Biochemist: The target is a DUF4919 domain-containing protein from Flavobacteriales, possibly just one domain of it: MDKSNSQEIIKITKQILSIDYTDMLAHKILRQTYKIIGDTENEAKYKTIQFGLLNSIVKKGDGKTCATAWPIIQIEEEYFILKMLDVKLQKQSIDNKGGLCDKMDVKTENGDQKTYYFETSRVFEGYKKLGIK

The starting antibody Fv, numbered sequentially along each chain, is: VH: EVQLQESGPSLVKPSQTLSLTCSVTGDSDYYDDTSWIRKFPGNKLEYMGYINYYGYTYYHPSLKSRISITRDTSKNQYYLQLNSVTTEDTATYYCARDYGKYWGQGTSVTVSS VL: DIVLTQSPATLSVTPGDSVSLSCRASQSIDMLLHWYQQKSHESPRLLIKYTFFQSSGIPSRFSGSGSGTDFTLSINSVETEDFGMYFCQQDLTPPPTFGGGTKLEIK

Here is the predicted structure of the unmutated complex.
């Protein structure tokens, strides 16, 4: 990412937030861009919001079964959480056995196999509300 | 795998400048900060500051008047400079990357006349 | 600066015991609390990041919990290699700050 592009990224991303304040990816982009340019006050502001949104997801389950899946509203939240877990996605599939879930088969850095579940019904409700589906 | 190693003097006289080097090997080239942390006698840890990918720095407010963190990206080396040291700067100094996942071995510095 | 208060200062246990270490923040830090282990003559080792997430390579007997101002590191069935210092660190509000540490020692 080029430092000279940072102001345009901030402008565009703030436009996204004016439409959807709960967009975790948009808050993450602002946090990272402000960090890149050395603005620690704004970095902390958007870090607070990004991780507040993350916490609201992870406290609602343990991700180990579809019944206890982490509920997401945006597909990018799945990949962010997998990155936080230090795992590499091997296979993604759909599992309807306890709700509408993405089943994520992953590999840890030491080679162990694990499976995590994300509840996606609100992602599709969001697509319907925006007319994307 | 990222590896870090601190180097520099183990003894510095009061009022002098402490200068340390962190040498980084392995691949951690994605927007990592390089941080300096020190551990005082009695096991108290203090975060001193960092330098980011673009060379912007953050310094702990209590150190801001006498600390400098710099780098040489061609050597993948990071430098700590602490001016006007006192005996209260006696500590083990560490560099760290990837938000605390990777630490150097630490270098012990005594400030004594 | 955000002050992190760790308790107890020293915890004496027998291998096989399960223990909990406390870290309390002077103001809310949401989930931005990390746990480090430091053994004698070693560098700090990241155990838990963001309250809950084990760092890679950390044994499953280490787990974290809490939110806001009150955080706990749990060690289920302490092993002889676990004795040493444990530090919490907040990463929400600059400057990042560390707790004073808990020494886990053999009884």
């Amino acid at each position: 990412m080029d430092k000279s592009n940072s102001q345009e990224i901030i402008k565009i991303t703030k436009q996204i937030l004016s439409i959807d304040y709960t967009d975790m990816l948009a808050h993450k982009i602002l946090r990272q861009t402000y960090k890149i340019i050395g603005d620690t006050e704004n970095e902390a502001k958007y870090k607070t919001i990004q991780f507040g949104l993350l916490n609201s997801i992870v406290k609602k389950g343990d991700g180990k079964t579809c019944a206890t899946a982490w509920p997401i509203i945006q597909i990018e939240e799945e990949y962010f959480i997998l990155k936080m877990l230090d795992v590499k996605l091997q296979k993604q599939s759909i599992d309807n056995k306890g709700g509408l879930c993405d089943k994520m088969d992953v590999k840890t850095e030491n080679g162990d196999q694990k499976t995590y579940y994300f509840e996606t019904s609100r992602v599709f409700e969001g697509y319907k509300k925006l007319g994307i589906k | 795998e990222v590896q870090l190693q601190e180097s520099g003097p183990s003894l510095v006289k009061p009022s002098q400048t402490l200068s340390l080097t962190c040498s980084v090997t392995g691949d951690s080239d994605y927007y990592d900060d390089t941080s300096w942390i020190r551990k005082f006698p009695g096991n108290k840890l203090e975060y001193m500051g960092y330098i980011n990918y673009y060379g912007y720095t953050y310094y702990h407010p209590s150190l801001k008047s006498r600390i400098s963190i710099t780098r040489d990206t061609s050597k993948n080396q990071y430098y700590l400079q602490l001016n006007s040291v006192t005996t209260e700067d006696t500590a083990t100094y560490y560099c760290a990357r990837d938000y605390g996942k990777y630490w150097g071995q630490g270098t012990s510095v005594t400030v004594s006349s | 600066d955000i002050v992190l208060t760790q308790s107890p200062a020293t915890l004496s246990v027998t291998p096989g015991d399960s223990v909990s270490l406390s870290c309390r923040a002077s103001q809310s830090i949401d989930m931005l609390l990390h746990w480090y282990q430091q053994k004698s003559h070693e560098s700090p080792r990241l155990l838990i990041k963001y309250t809950f997430f084990q760092s890679s390579g950390i044994p499953s007997r280490f787990s974290g919990s809490g939110s806001g101002t009150d955080f706990t590191l749990s060690i289920n069935s302490v092993e002889t290699e676990d004795f040493g210092m444990y530090f919490c660190q907040q990463d929400l509000t600059p400057p990042p700050t560390f707790g004073g540490g808990t020494k886990l020692e053999i009884k």

Structural biologist: The structures and binding changes here are all computed predictions, not measurements.

Biochemist: What is your verdict on leucine in place of VL Phe53, with arginine in place of VL Asp91?

Structural biologist: Very unfavourable; predicted binding drops sharply, and the candidate has no reliable pose. In the starting design, Phe53 rests against target Met84 and Leu85, and Asp91 forms a salt bridge with target Lys47. Arginine could repel that lysine, though the smaller leucine may also contribute.

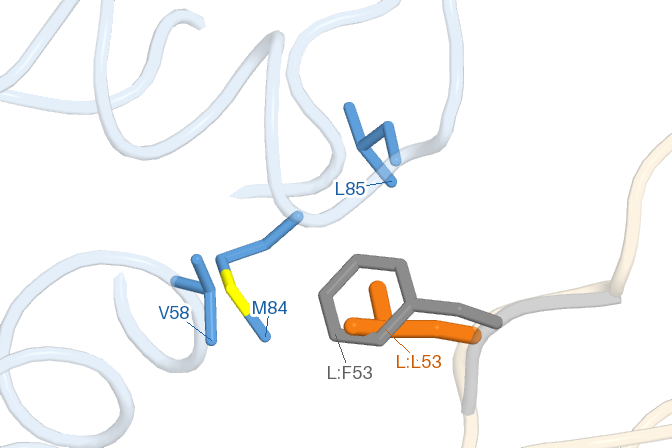
Leucine in place of VL Phe53 near target Val58, Met84 and Leu85, with the old side chain gray, the new one orange and target residues blue. Dashes in these pictures mark polar contacts in a single prediction; some don't hold up in repeat predictions, and the text doesn't count them.

Biochemist: How would binding shift with aspartate in place of VL Tyr50 and glycine in place of VL Pro94?

Structural biologist: It would likely weaken greatly, with no dependable placement on the target. Tyr50 lies against target Phe51 and Met84, a greasy patch where burying a charge is probably costly. Pro94 only grazes target Ala44, but glycine might loosen CDR-L3.

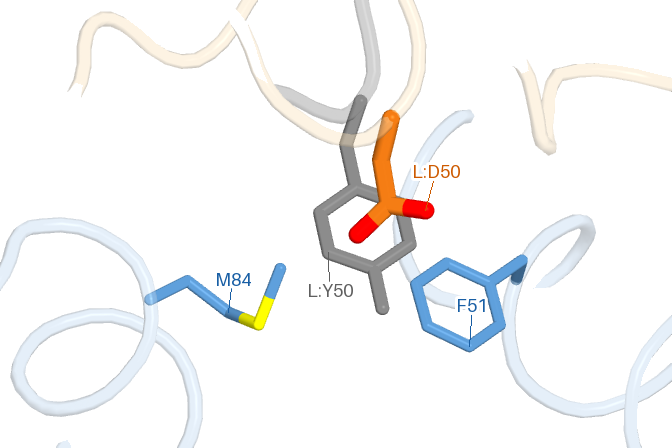
Aspartate in place of VL Tyr50, beside target Phe51 and Met84.

Biochemist: What do you expect from arginine in place of VH Lys101 and valine in place of VL Tyr50?

Structural biologist: Probably no real change in binding. Arginine keeps the lysine's salt bridge to target Glu109 and adds one to Asp86, while valine still meets target Phe51 and Met84. That suggests the patch can accept a nonpolar side chain without a ring. The starting design remains the running best.

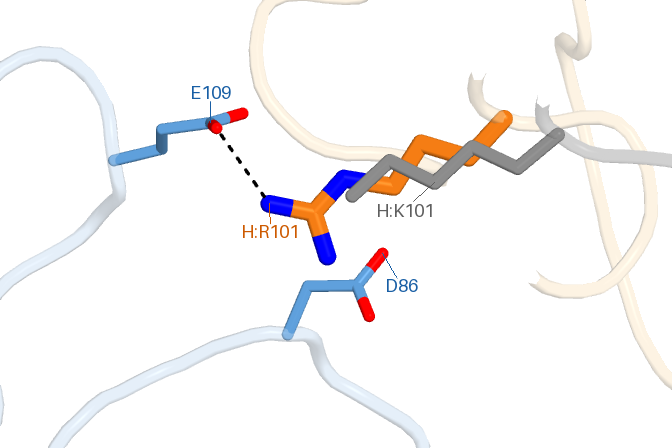
Arginine in place of VH Lys101, with target Asp86 and Glu109.

Biochemist: Claim: glutamate in place of VL Leu32, with isoleucine in place of VL Ser56, beats the running best. Agree or disagree?

Structural biologist: Disagree; predicted binding is far worse, and the pose is uncertain. Leu32 sits against target Lys47 and Phe51, and glutamate may suit that aromatic neighbour poorly. Isoleucine also lacks the hydroxyl with which Ser56 can hydrogen-bond to target Glu109.

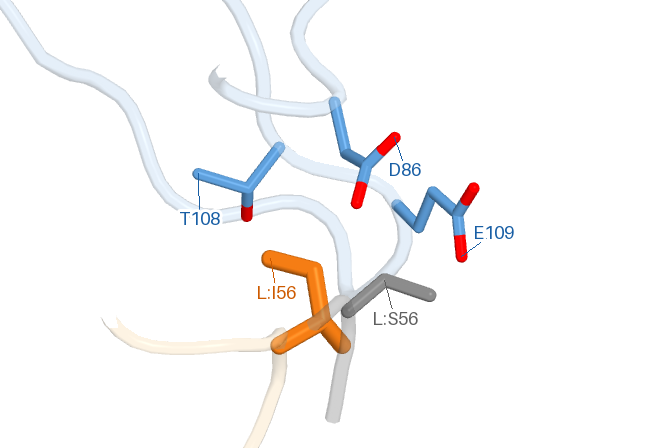
Isoleucine in place of VL Ser56, near target Asp86, Thr108 and Glu109.

Biochemist: How do you judge tyrosine in place of VH Asn52, with leucine in place of VL Met31?

Structural biologist: Strongly unfavourable in the prediction, which finds no convincing pose. Asn52 hydrogen-bonds to the backbone of target Lys35 and Ile36, where a bulky ring may not fit. Met31 contacts target Phe51, Leu54 and Asn55, and branched leucine might fit differently. Either substitution could be responsible.

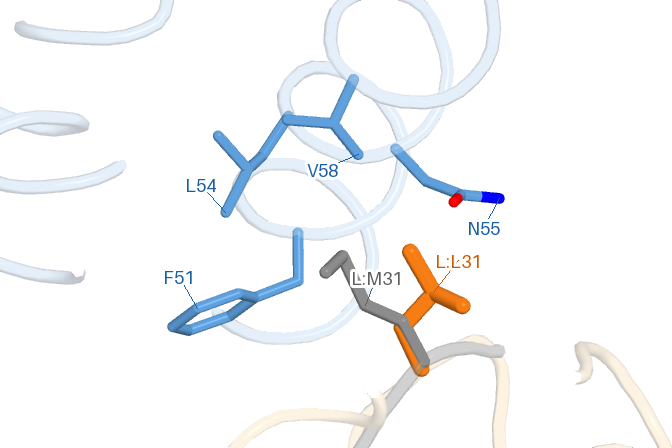
Leucine in place of VL Met31, laid onto the earlier design's pose near target Phe51, Leu54, Asn55 and Val58.

Biochemist: Which way would binding move with asparagine in place of VH Tyr54 and threonine in place of VH Tyr56?

Structural biologist: It would probably strengthen, making this the running best. The tyrosines hydrogen-bond to target Met1 and Lys3 respectively, and both touch Ile36. Afterwards, Asn54 makes only glancing contact, but Thr56 lies against Ile36 and hydrogen-bonds to its backbone. VH Tyr53 also reaches Ile36, and VH Lys101 gains a salt bridge to target Asp86. Smaller side chains may let CDR-H2 settle more snugly.

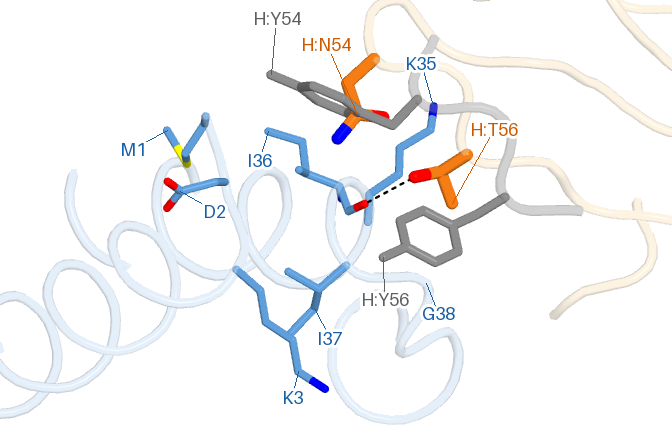
Asparagine in place of VH Tyr54 and threonine in place of VH Tyr56, near target Met1, Lys3 and Ile36.

Biochemist: What would proline in place of VH Tyr99 and tyrosine in place of VL Leu32 do to binding?

Structural biologist: Probably weaken it severely; no trustworthy pose emerges. Tyr99 now only brushes target Lys35, but proline could distort CDR-H3. Tyrosine may also be too large for the space Leu32 occupies beside target Lys47 and Phe51.

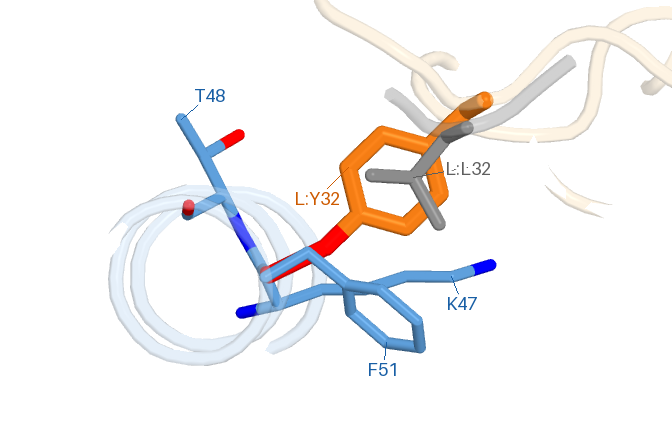
Tyrosine in place of VL Leu32, near target Lys47, Thr48 and Phe51.

Biochemist: Suppose I claim that lysine in place of VL Met31, with methionine in place of VL Leu32, beats the running best. Do you agree?

Structural biologist: No, it is predicted to bind far worse, without a credible pose. Both original residues contact target Phe51, so the pair probably disturbs that packing. Lysine also brings positive charge to a face already bearing target Lys47.

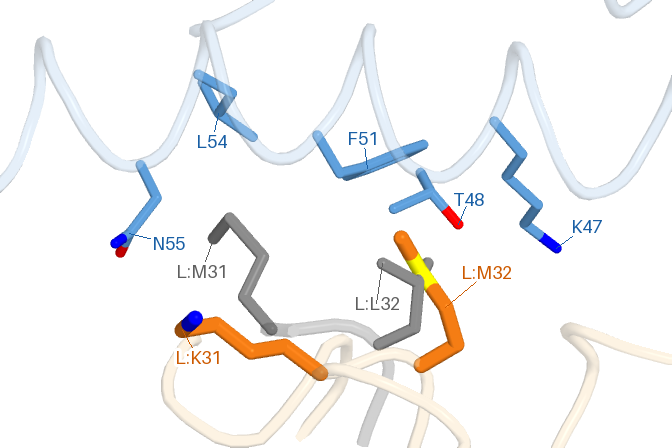
Lysine in place of VL Met31 and methionine in place of VL Leu32, near target Lys47, Phe51, Leu54 and Asn55.

Biochemist: What verdict would you give threonine in place of VH Asn52 and methionine in place of VL Phe52?

Structural biologist: Favourable; predicted binding rises, and both are carried forward. Asn52 makes little contact in the running best, whereas threonine nestles against target Lys35, and VH Asn54 gains a hydrogen bond to the backbone of target Ile36. Methionine keeps the phenylalanine's contact with target Val58. A compact residue at VH 52 seems to suit, though the credit cannot be divided.

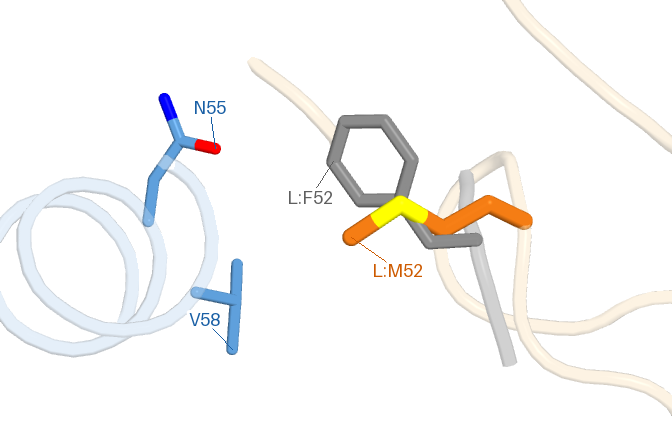
Methionine in place of VL Phe52, near target Asn55 and Val58.

Biochemist: How would binding respond to tryptophan in place of VL Tyr50 and asparagine in place of VL Ser55?

Structural biologist: It would probably not shift, so neither is kept. Tryptophan covers target Phe51 and Met84 as tyrosine does, and asparagine, like serine, hardly reaches target Asp86. The larger ring apparently fits without adding much.

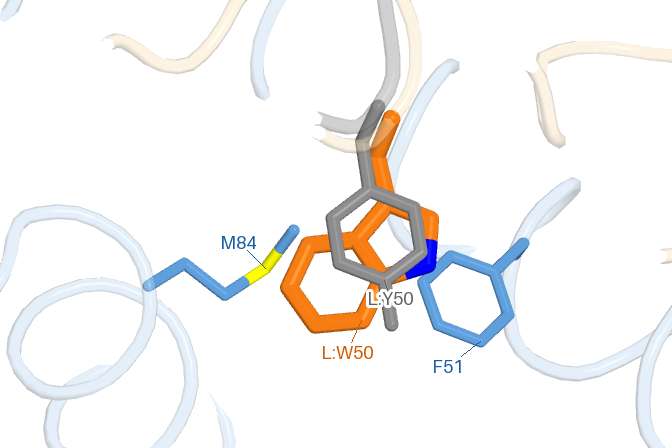
Tryptophan in place of VL Tyr50, beside target Phe51 and Met84.

Biochemist: What effect do you expect from alanine in place of VL Asp91 and tyrosine in place of VL Pro96?

Structural biologist: Probably stronger binding, giving a new running best. Alanine loses the salt bridge to target Lys47 but keeps the backbone hydrogen bond. Pro96 has no steady contact, whereas tyrosine hydrogen-bonds to that lysine. VL Asp30 gains a hydrogen bond to target Thr48, while some packing on target Thr40, Leu54 and Leu85 goes. The salt bridge appears dispensable, at least in this pairing.

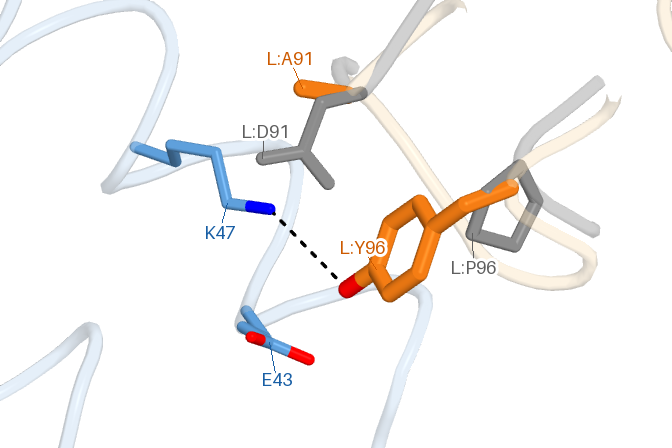
Alanine in place of VL Asp91 and tyrosine in place of VL Pro96, near target Glu43 and Lys47.

Biochemist: Claim: glutamine in place of VL Lys49, with histidine in place of VL Tyr50, improves on the running best. Agree or disagree?

Structural biologist: Disagree; predicted binding is worse. Lys49, a framework residue, leans on target Met84 and forms a salt bridge with Asp86. Neutral glutamine loses the bridge and only skims target Lys83 and Met84. Histidine retains tyrosine's contacts with target Phe51 and Met84, so the missing charge is a plausible cause, though histidine's polarity could matter too.

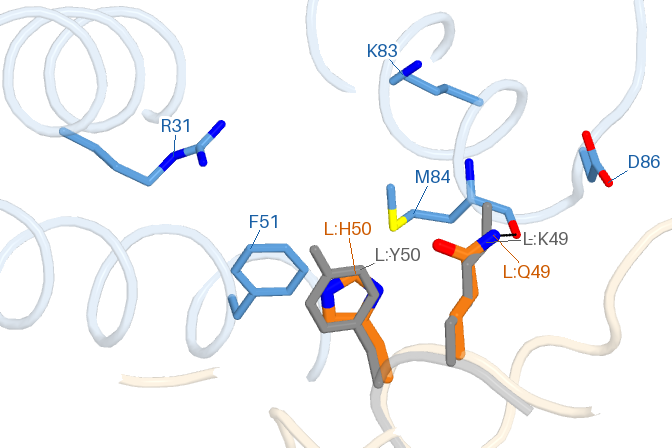
Glutamine in place of VL Lys49 and histidine in place of VL Tyr50, near target Phe51, Lys83, Met84 and Asp86.

Biochemist: And your verdict on tyrosine in place of VL Leu32, with asparagine in place of VL Tyr50?

Structural biologist: Very unfavourable; predicted binding falls steeply. Tyr32 keeps leucine's contacts and adds a hydrogen bond to the backbone of target Lys47, but VL Tyr96 loses its bond to that lysine. Asn50 still touches target Met84 but no longer Phe51, fitting the idea that small polar residues cover this patch poorly.

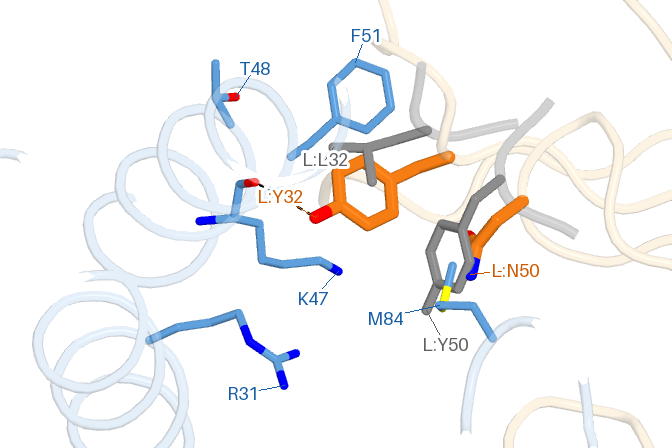
Tyrosine in place of VL Leu32 and asparagine in place of VL Tyr50, near target Lys47, Phe51 and Met84.

Biochemist: How would binding shift with aspartate in place of VL Met31 and glutamate in place of VL Tyr96?

Structural biologist: It would probably stay level, so the running best stands. Aspartate keeps methionine's contact with target Asn55 but loses Phe51, and glutamate gives up tyrosine's hydrogen bond to target Lys47. New contacts, including VL Leu32 with target Thr48, may compensate, but the contacts do not fully explain this tolerance.

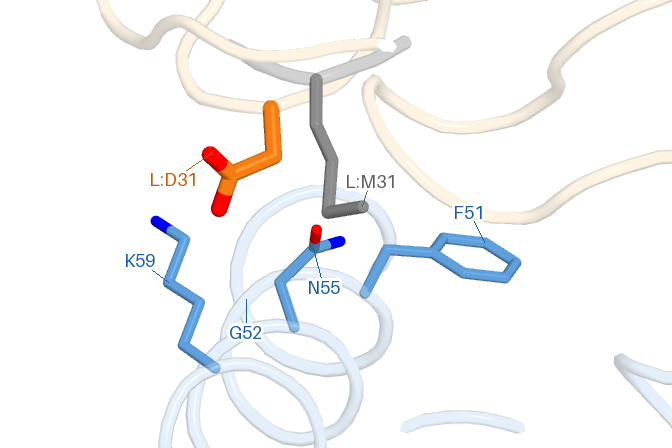
Aspartate in place of VL Met31, near target Phe51, Asn55 and Lys59.

Biochemist: Which design is best overall?

Structural biologist: The one combining VH Thr52, Asn54 and Thr56 with VL Met52, Ala91 and Tyr96. It has a confidently modelled interface and is predicted to bind far better than the start: VH: EVQLQESGPSLVKPSQTLSLTCSVTGDSDYYDDTSWIRKFPGNKLEYMGYITYNGTTYYHPSLKSRISITRDTSKNQYYLQLNSVTTEDTATYYCARDYGKYWGQGTSVTVSS VL: DIVLTQSPATLSVTPGDSVSLSCRASQSIDMLLHWYQQKSHESPRLLIKYTMFQSSGIPSRFSGSGSGTDFTLSINSVETEDFGMYFCQQALTPPYTFGGGTKLEIK

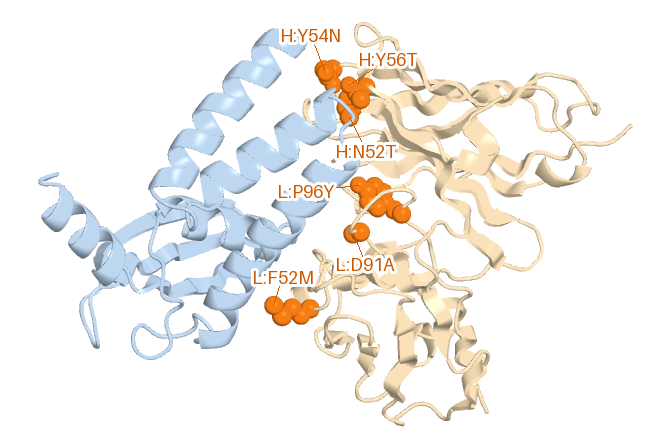
The final complex, with the target pale blue, the binder pale orange and side chains that differ from the start as orange spheres.

Biochemist: What does this target want from a binder?

Structural biologist: The predictions favor compact polar residues at VH 52, 54 and 56, against target Lys35 and Ile36, with VH Asp33 pairing with Lys35. Target Phe51 and Met84 suit a hydrophobic residue at VL 50, whether tyrosine, tryptophan or valine. Positive charges at VL 49 and VH 101 complement target Asp86 and Glu109. Around target Lys47, the favored pair is VL Ala91 and Tyr96, offering hydrogen bonds without a salt bridge.

The predictions also favor keeping VL Leu32, since every candidate replacing it fares far worse. They argue against aspartate or asparagine at VL 50, arginine at VL 91, a bulky ring at VH 52 and removing the charge at VL 49. Every substitution comes paired with another, so each single-position preference remains an inference.